# Reshaping an antibody interface on CheX

A proline sits in a surface loop of CheX, a chemotaxis protein from Bacillaceae, between a lysine and an asparagine. The starting antibody Fv covered this loop and the neighboring helices and strands.

Target: MTTDAQKRTEAVTYLLNGTLTSIQNVIPMNLNIQKPNDLKQDPIIKFGVLIGITGDIKGKLILSAQSSVFSSIGESMYGMKLEGEMLTSFSGELGNMIAGGISTINDSNDLETNITAPTIMEGNTTIKGYEKAIQLNVEVEDKGEIEVYLLLD

Starting Fv: VH: QVQLQQSGAELAKPGASVNLSCKASGYSFTFYHMHWVKQRPGQGLEWIGYILLGLDDISYNQQFKDKATLTADKSSSTAYMQLSRLTYEDSSVYYCARKNLLSIIFDDESYVWGTGTTVTVSS VL: DVLMTQIPLSLPVSLGDQASISCRSSQNLKPFLGYYLLEWYLQKPGQSPKLLIYKASKRASGVPDRFSGSGSGTDFTLKISRVEAEDLGVYYCFQSSIPPFTFGSGTKLEIK

Co-folded model of the target and the binder:
Amino acid sequence: MTTDAQKRTEAVTYLLNGTLTSIQNVIPMNLNIQKPNDLKQDPIIKFGVLIGITGDIKGKLILSAQSSVFSSIGESMYGMKLEGEMLTSFSGELGNMIAGGISTINDSNDLETNITAPTIMEGNTTIKGYEKAIQLNVEVEDKGEIEVYLLLD
Amino acid sequence: QVQLQQSGAELAKPGASVNLSCKASGYSFTFYHMHWVKQRPGQGLEWIGYILLGLDDISYNQQFKDKATLTADKSSSTAYMQLSRLTYEDSSVYYCARKNLLSIIFDDESYVWGTGTTVTVSS
Amino acid sequence: DVLMTQIPLSLPVSLGDQASISCRSSQNLKPFLGYYLLEWYLQKPGQSPKLLIYKASKRASGVPDRFSGSGSGTDFTLKISRVEAEDLGVYYCFQSSIPPFTFGSGTKLEIK
Repeated sequence: MTTDAQKRTEAVTYLLNGTLTSIQNVIPMNLNIQKPNDLKQDPIIKFGVLIGITGDIKGKLILSAQSSVFSSIGESMYGMKLEGEMLTSFSGELGNMIAGGISTINDSNDLETNITAPTIMEGNTTIKGYEKAIQLNVEVEDKGEIEVYLLLD
Repeated sequence: QVQLQQSGAELAKPGASVNLSCKASGYSFTFYHMHWVKQRPGQGLEWIGYILLGLDDISYNQQFKDKATLTADKSSSTAYMQLSRLTYEDSSVYYCARKNLLSIIFDDESYVWGTGTTVTVSS
Repeated sequence: DVLMTQIPLSLPVSLGDQASISCRSSQNLKPFLGYYLLEWYLQKPGQSPKLLIYKASKRASGVPDRFSGSGSGTDFTLKISRVEAEDLGVYYCFQSSIPPFTFGSGTKLEIK
């Protein structure tokens, strides 16, 4: 019999590997995934996408980067520079694509996890109220890094 | 470069408890699975469980849930297994083994094994 | 629990022979992200197990190319194209697809 703690441990592994695979599949650029590291301080998000997670695992998945990194990804995908509301809309759609990939992986592995629609974060937002955290960086060619946070309740 | 140093042999009486340690050196401690494995003399390998270092969540083999308690101490880079209510059936070599949390994505996966700790339960 | 059945339990060989070891799971091992989470280990007397093959078919670092792994679903095979003295010992398969994770019973590779 699998306990709630055992389900969370397995879910974290599937979720993180699945999230990074989804990022690799969605973003048509060369990516270099770094090893996870300890979170030194609460995340401060200037521009990012927040995806809520409920079910077998409860928490937040955050993709944070300078807005120029999201703009570079958008330019790669659409062939034009994105700014303002178009960049915000694209960043939300990017989050939707990534979340969709995660949901497919979760369904395939009998993981009962619900993924919310993405929320765009702009401004200096400090994220608090999590119990545990995993952070890693994804280098996007020479354009910068996406900080990936998995924050667990 | 990563080495897992396991504690020395244990001799214990039935009904007692022992604490086994597995100290990681060389590289980062957190965000690995630390597995524990039992091998009775001349027998095969049994998976006990793992602890996800850093989060300290545990996945037990139900067979061992009431026998083994897994913990970790980040400050000393050491994982622990306590074996309780020892019986003669607990006499075995116990291994720790470390696996990358992202082993599925990374092709360069190596399982690092400790050298084992022998536990002997004798009256 | 997933039972991992290894065949044969003992495999006597002459040096230079080809060896083949089978590992069969009692349940289909679903791949995760395209990979079967099945490993092969060699344990020599008095030593810790050493990884030979991971993801069913990938050789671990430093493992000679005479070792190969294959299989899918419920049936997995380890082959040694030309057995050398250093290959003698007990071979275990291990699945980490379905908790609790389970080892095969072992196959002793030994000289005739």

All complexes here were modeled, and every binding outcome is a prediction from those models, not a measurement. H: and L: mark heavy- and light-chain residues, numbered sequentially along each chain; unprefixed residues belong to CheX. Each step was compared with the template, the best design up to that point.

## 1. H:G54L + H:S103F

This pair was predicted to boost binding and became the template. In CDR-H2, H:L54 packed against I134 and made a backbone hydrogen bond to K132, where glycine had made no lasting contact. In CDR-H3, a serine grazing N17 became a ring against L16, P36, I134 and L136. Covering this nonpolar patch plausibly helped, although the pose also shifted and neither mutation was tested alone.

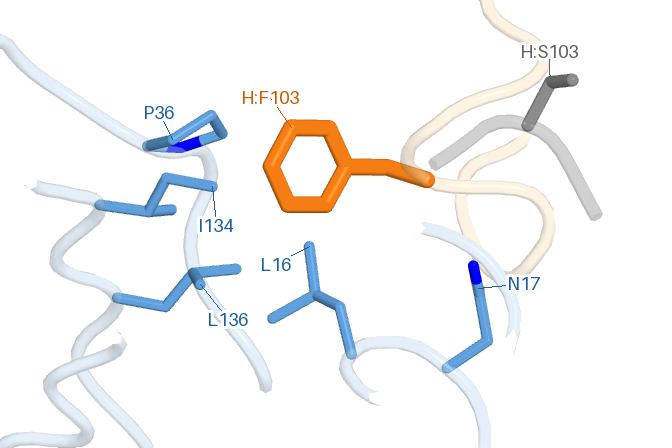
H:S103F near L16, N17, P36, I134 and L136, with the old binder overlaid on the new pose (old side chain gray, new orange, target blue). Here and below, any dashes link polar atoms that lie close in one sampled model; the text goes by what most predictions agree on, which may be fewer bonds.

## 2. H:L54P + H:S59A

These CDR-H2 mutations were computed to be unfavorable. Proline still touched I134 but lost the backbone bond to K132, and alanine could not keep the serine's hydrogen bond to Q6. Either loss may have mattered, as may an accompanying shift in pose.

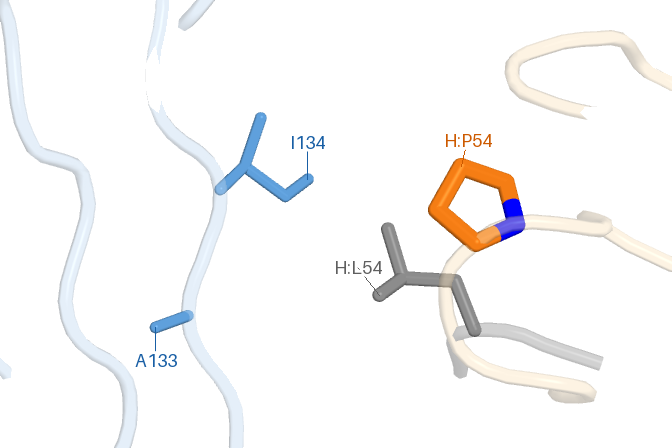
H:L54P beside A133 and I134.

## 3. H:F103N + H:E109K

Together these were predicted to destabilize the complex. Asparagine gave up the ring's nonpolar contacts and only brushed N17. Neither residue at H:109 engaged CheX steadily, so the lost packing seemed the likelier cause.

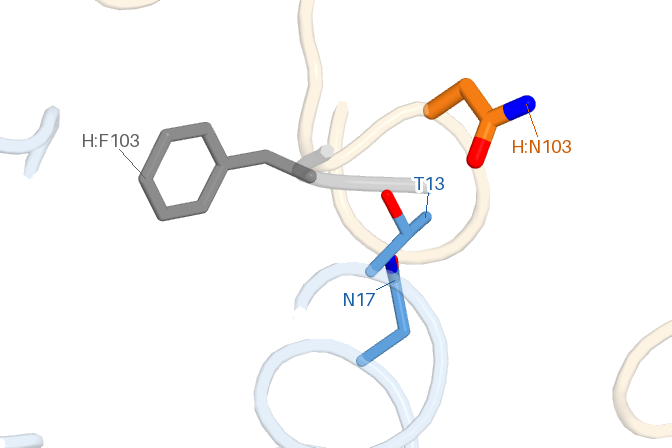
H:F103N near T13 and N17, with the old binder overlaid on the new pose.

## 4. H:Y50G

H:Y50G was computed to be neutral, and the template stayed. This CDR-H2 tyrosine had only skimmed Q6, which probably explains why so large a side chain was dispensable.

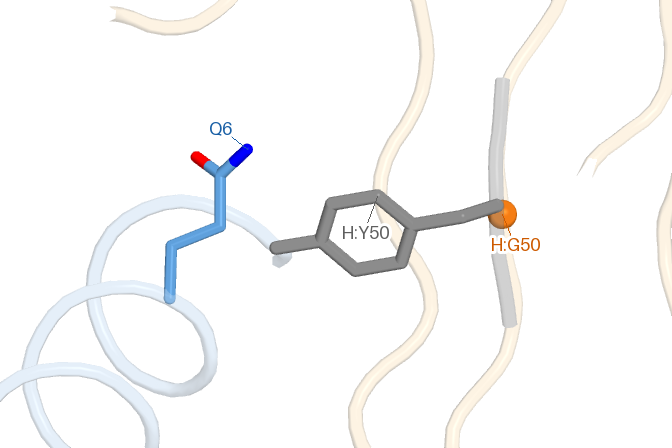
H:Y50G beside Q6.

## 5. H:N100H

On its own, H:N100H was predicted to stabilize the complex, and it was carried forward. The CDR-H3 asparagine had lacked a steady partner, whereas histidine packed against P36; flat rings often sit well on proline. Neighboring H:L101 also gained packing on T13 and a backbone bond to N17, so part of the benefit may have been indirect.

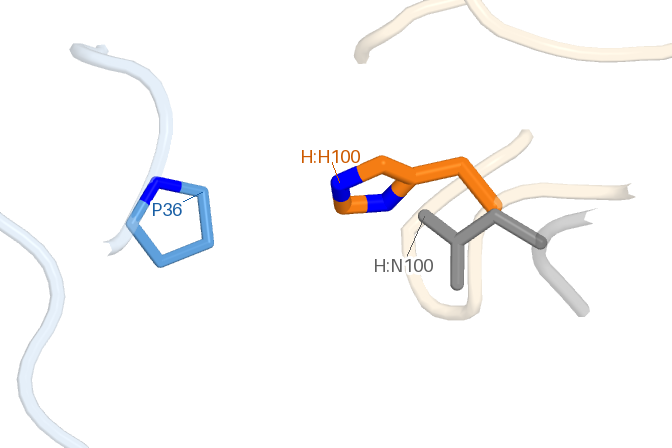
H:N100H beside P36.

## 6. H:F106L + H:E109D

Binding was predicted to diminish with this CDR-H3 pair. H:F106 had lain along I33, Q34, K35 and P36, but leucine held none of them. The shorter aspartate at H:109 lost the salt bridge that glutamate made with K35 in this template. The cost could not be assigned to either change.

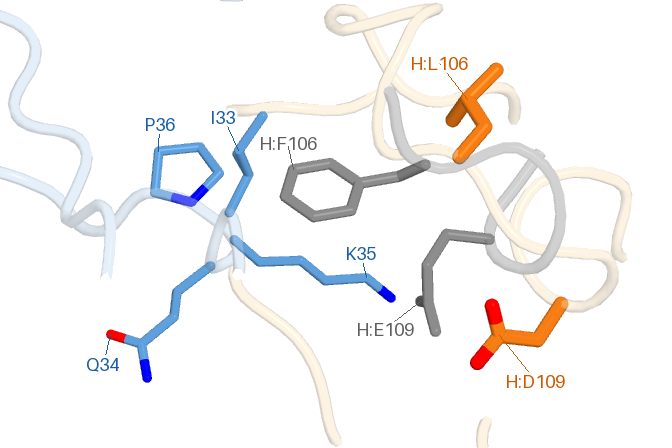
H:F106L + H:E109D near I33, Q34, K35 and P36.

## 7. H:D107G

Predicted binding was essentially unchanged by H:D107G, which was not kept. Neither residue at this CDR-H3 position contacted CheX steadily. The H:E109 salt bridge to K35 also disappeared, suggesting that it contributed little.

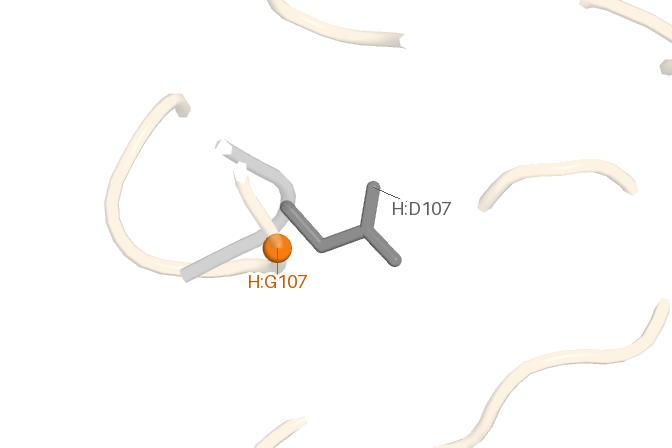
H:D107G, with no target residue close enough to draw.

## 8. H:Y27D + H:L102Y

The combination was computed to be unfavorable. In CDR-H1, aspartate abandoned the tyrosine's packing on K35 and P36. In CDR-H3, H:Y102 touched those two residues but left L16, L20 and L136, which leucine had covered. H:H100 and H:F106 also lost P36, so the bulkier ring may have crowded its neighbors.

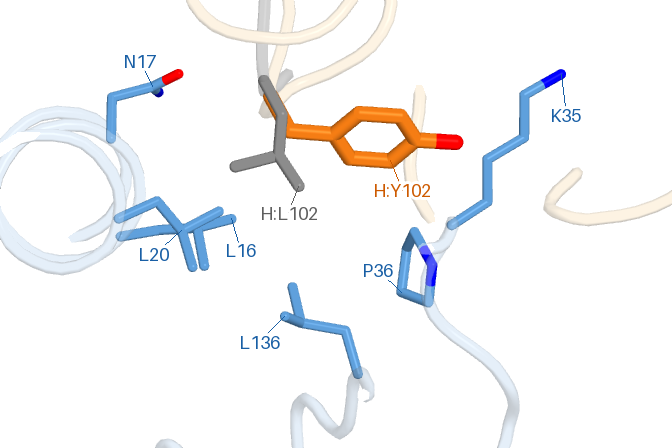
H:L102Y among L16, N17, L20, K35, P36 and L136.

## 9. H:H33F + H:F106L

This pairing was predicted to stabilize the complex and became the template. In CDR-H1, phenylalanine packed on T9, which histidine had scarcely reached; threonine's methyl group offers a nonpolar ring some purchase. H:L106 again lost the contacts from I33 to P36, while H:F103 gained a backbone bond to N17 and H:I104 packed on L20. Since H:F106L also appeared in step 6, its partner mutation probably decided the difference, though it was never tested alone.

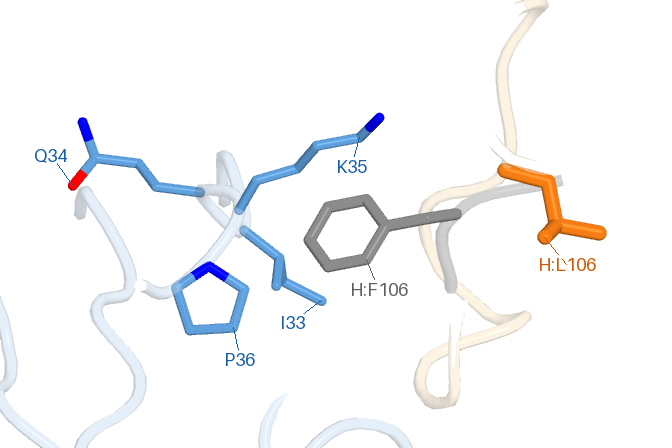
H:F106L near I33, Q34, K35 and P36.

## 10. H:F31D + H:L102D

The two aspartates were predicted to diminish binding sharply. H:D31, in CDR-H1, lost the ring's packing on P36 and I134. It hydrogen-bonded to the backbone of D38 but lay close to that residue's like charge. H:D102 traded L20 and P36 for L16. Repulsion and the cost of placing charge on nonpolar surface probably both contributed.

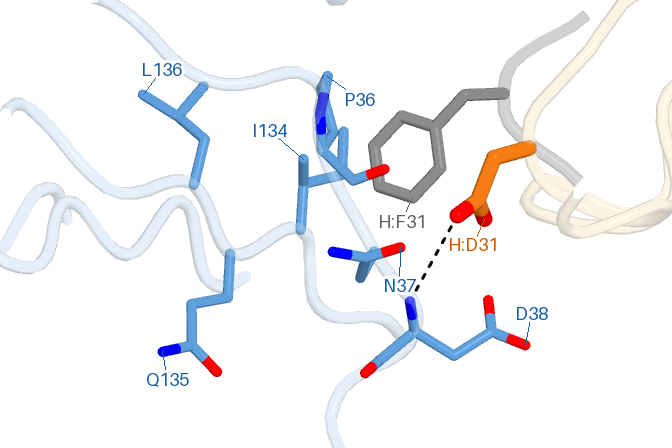
H:F31D near P36, N37, D38, I134, Q135 and L136.

## 11. H:H100M + H:I104Q

These CDR-H3 mutations were computed to be roughly neutral and were not adopted. Methionine made only glancing contact with P36. Glutamine kept the packing on L20 and I33 and hydrogen-bonded to T21 and Q24, but lost the backbone bond to N17. Gains and losses may have canceled.

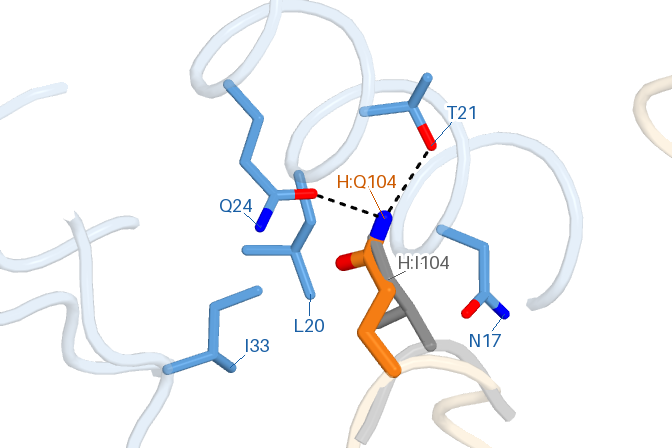
H:I104Q among N17, L20, T21, Q24 and I33.

## 12. H:S28R + H:F31P

A large destabilization was predicted for this CDR-H1 pair. Arginine rested on N37 but lost the serine's hydrogen bond to the P36 backbone. Proline retained P36 and N37 without reaching I134, and H:L54 lost its bond to K132. As in step 10, removing H:F31 coincided with a large penalty, here without an acidic replacement.

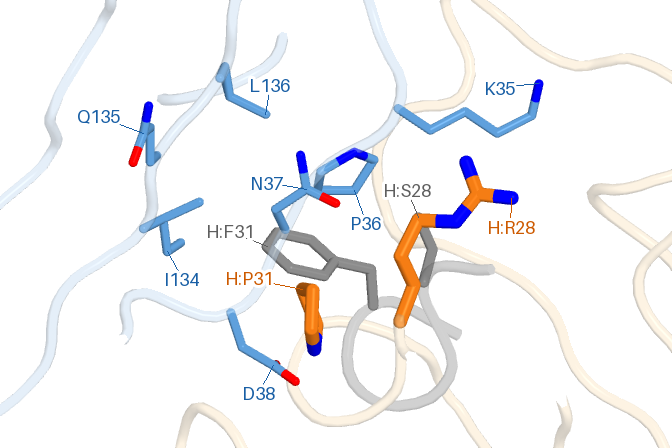
H:S28R + H:F31P near the K35–D38 loop, I134, Q135 and L136.

## 13. H:L102R + L:L33Q

This pair was computed to be strongly unfavorable. Arginine made a backbone bond to N17 but surrendered L20 and P36. In CDR-L1, glutamine touched Y14 and hydrogen-bonded to N17, losing the leucine's packing on G18 and I105 and its backbone bond to N109. The new polar contacts apparently could not replace what two leucines had supplied.

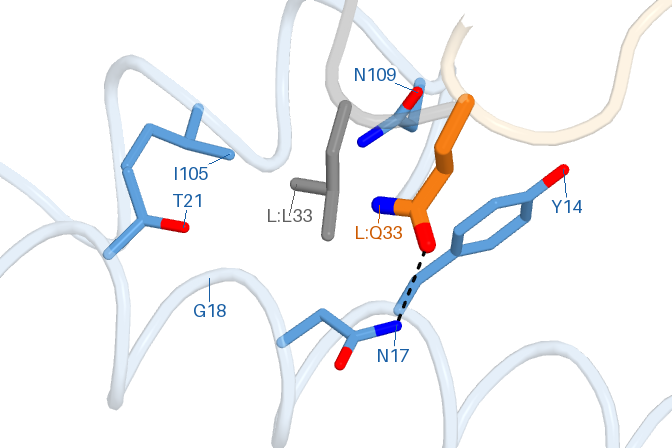
L:L33Q among Y14, N17, G18, T21, I105 and N109.

## 14. H:S28R + L:P99K

The complex was predicted to be destabilized by these mutations. Arginine again lost the bond to the P36 backbone, and in CDR-L3 lysine hardly met Q6, where proline had packed. The penalty was smaller than in step 12, consistent with H:F31P having added to that loss.

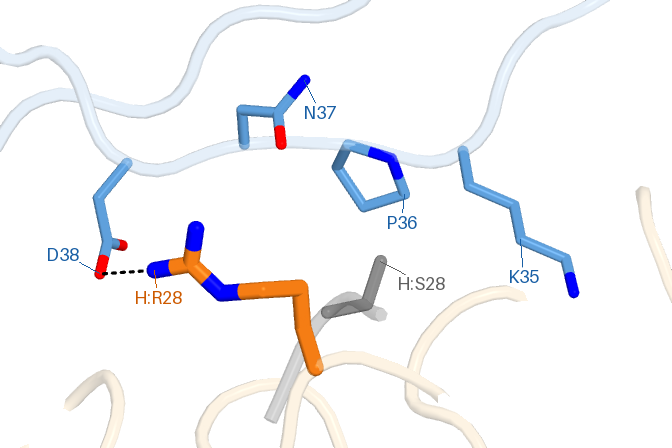
H:S28R beside K35, P36, N37 and D38.

## 15. H:S28M + L:P99L

These nonpolar replacements were predicted to diminish binding. Leucine preserved the contact with Q6, and methionine packed on P36 and N37 but lacked the serine's hydrogen bond. That bond was missing whenever H:S28 was replaced, making it a plausible, though never isolated, cause.

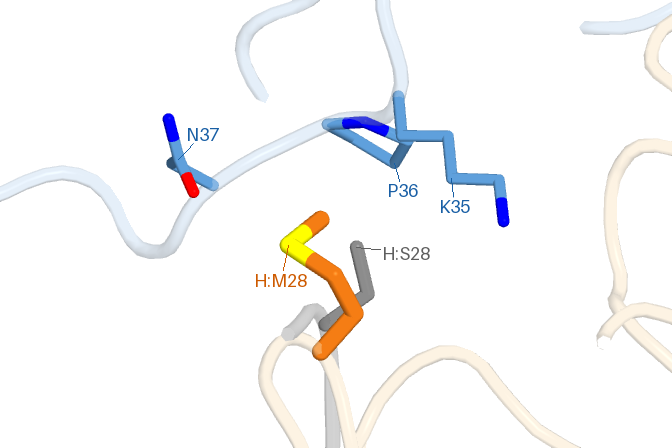
H:S28M beside K35, P36 and N37.

## 16. H:I105Y

H:I105Y was computed to be unfavorable. In CDR-H3, isoleucine had packed on I33 and K35; tyrosine kept K35 and hydrogen-bonded to the backbone of I33, Q34 and K35. However, adjacent H:I104 lost N17, L20 and T21. The larger side chain seemed to gain its bonds at its neighbor's expense.

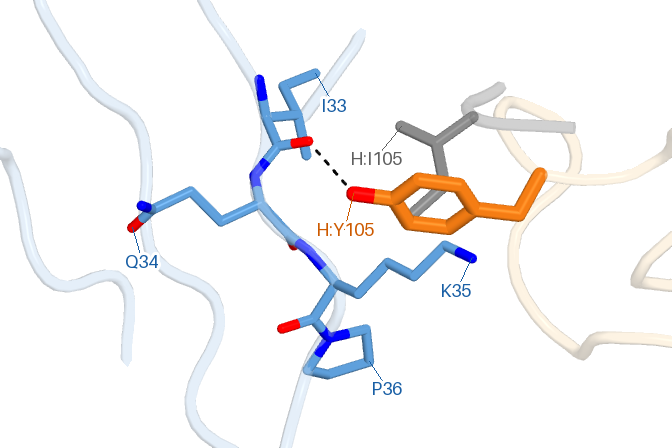
H:I105Y near I33, Q34, K35 and P36.

## What the predictions favor on CheX

The best design came from step 9 and carried H:H33F + H:G54L + H:N100H + H:S103F + H:F106L. It was predicted to bind far better than the starting Fv, with a confidently modeled interface.

Final Fv: VH: QVQLQQSGAELAKPGASVNLSCKASGYSFTFYFMHWVKQRPGQGLEWIGYILLLLDDISYNQQFKDKATLTADKSSSTAYMQLSRLTYEDSSVYYCARKHLLFIILDDESYVWGTGTTVTVSS VL: DVLMTQIPLSLPVSLGDQASISCRSSQNLKPFLGYYLLEWYLQKPGQSPKLLIYKASKRASGVPDRFSGSGSGTDFTLKISRVEAEDLGVYYCFQSSIPPFTFGSGTKLEIK

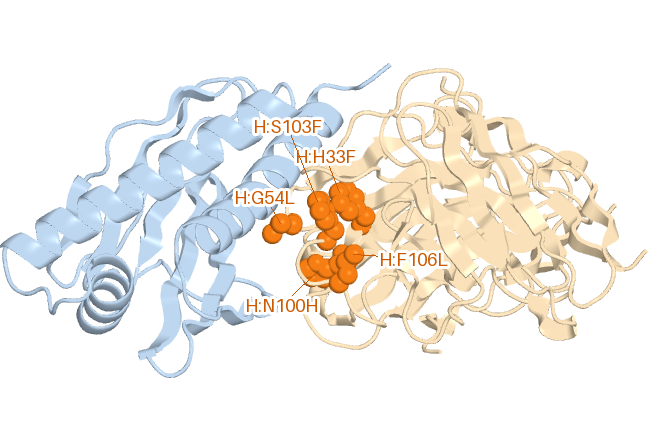
The final complex, with CheX pale blue, the Fv pale orange and side chains differing from the start as orange spheres.

The predictions favored nonpolar and aromatic cover around P36, I134, L16 and L20. H:Y27, H:F31 and H:H100 gathered around the proline, H:L54 lay on I134, and H:L101 and H:L102 covered L16 and L20. At the edges, phenylalanine at H:33 suited T9 and leucine at L:33 suited G18 and I105. Phenylalanine was also favored at H:103, although it finally lay against N17, away from the patch it first occupied. Most of these preferences were inferred from paired mutations.

The favored polar contacts often involved backbone atoms: the small H:S28 side chain bonded to the P36 backbone, H:L54 to K132, and the CDR-H3 backbone to N17. H:Y50 and H:D107 tolerated glycine when tested, and H:104 accepted glutamine alongside H:H100M.

The models argued against charge at H:31 or H:102, particularly an acid near D38, and against proline at H:31 or H:54, long side chains at H:28 and tyrosine at H:102 or H:105. Extra hydrogen bonds did not improve predicted binding when they displaced existing packing.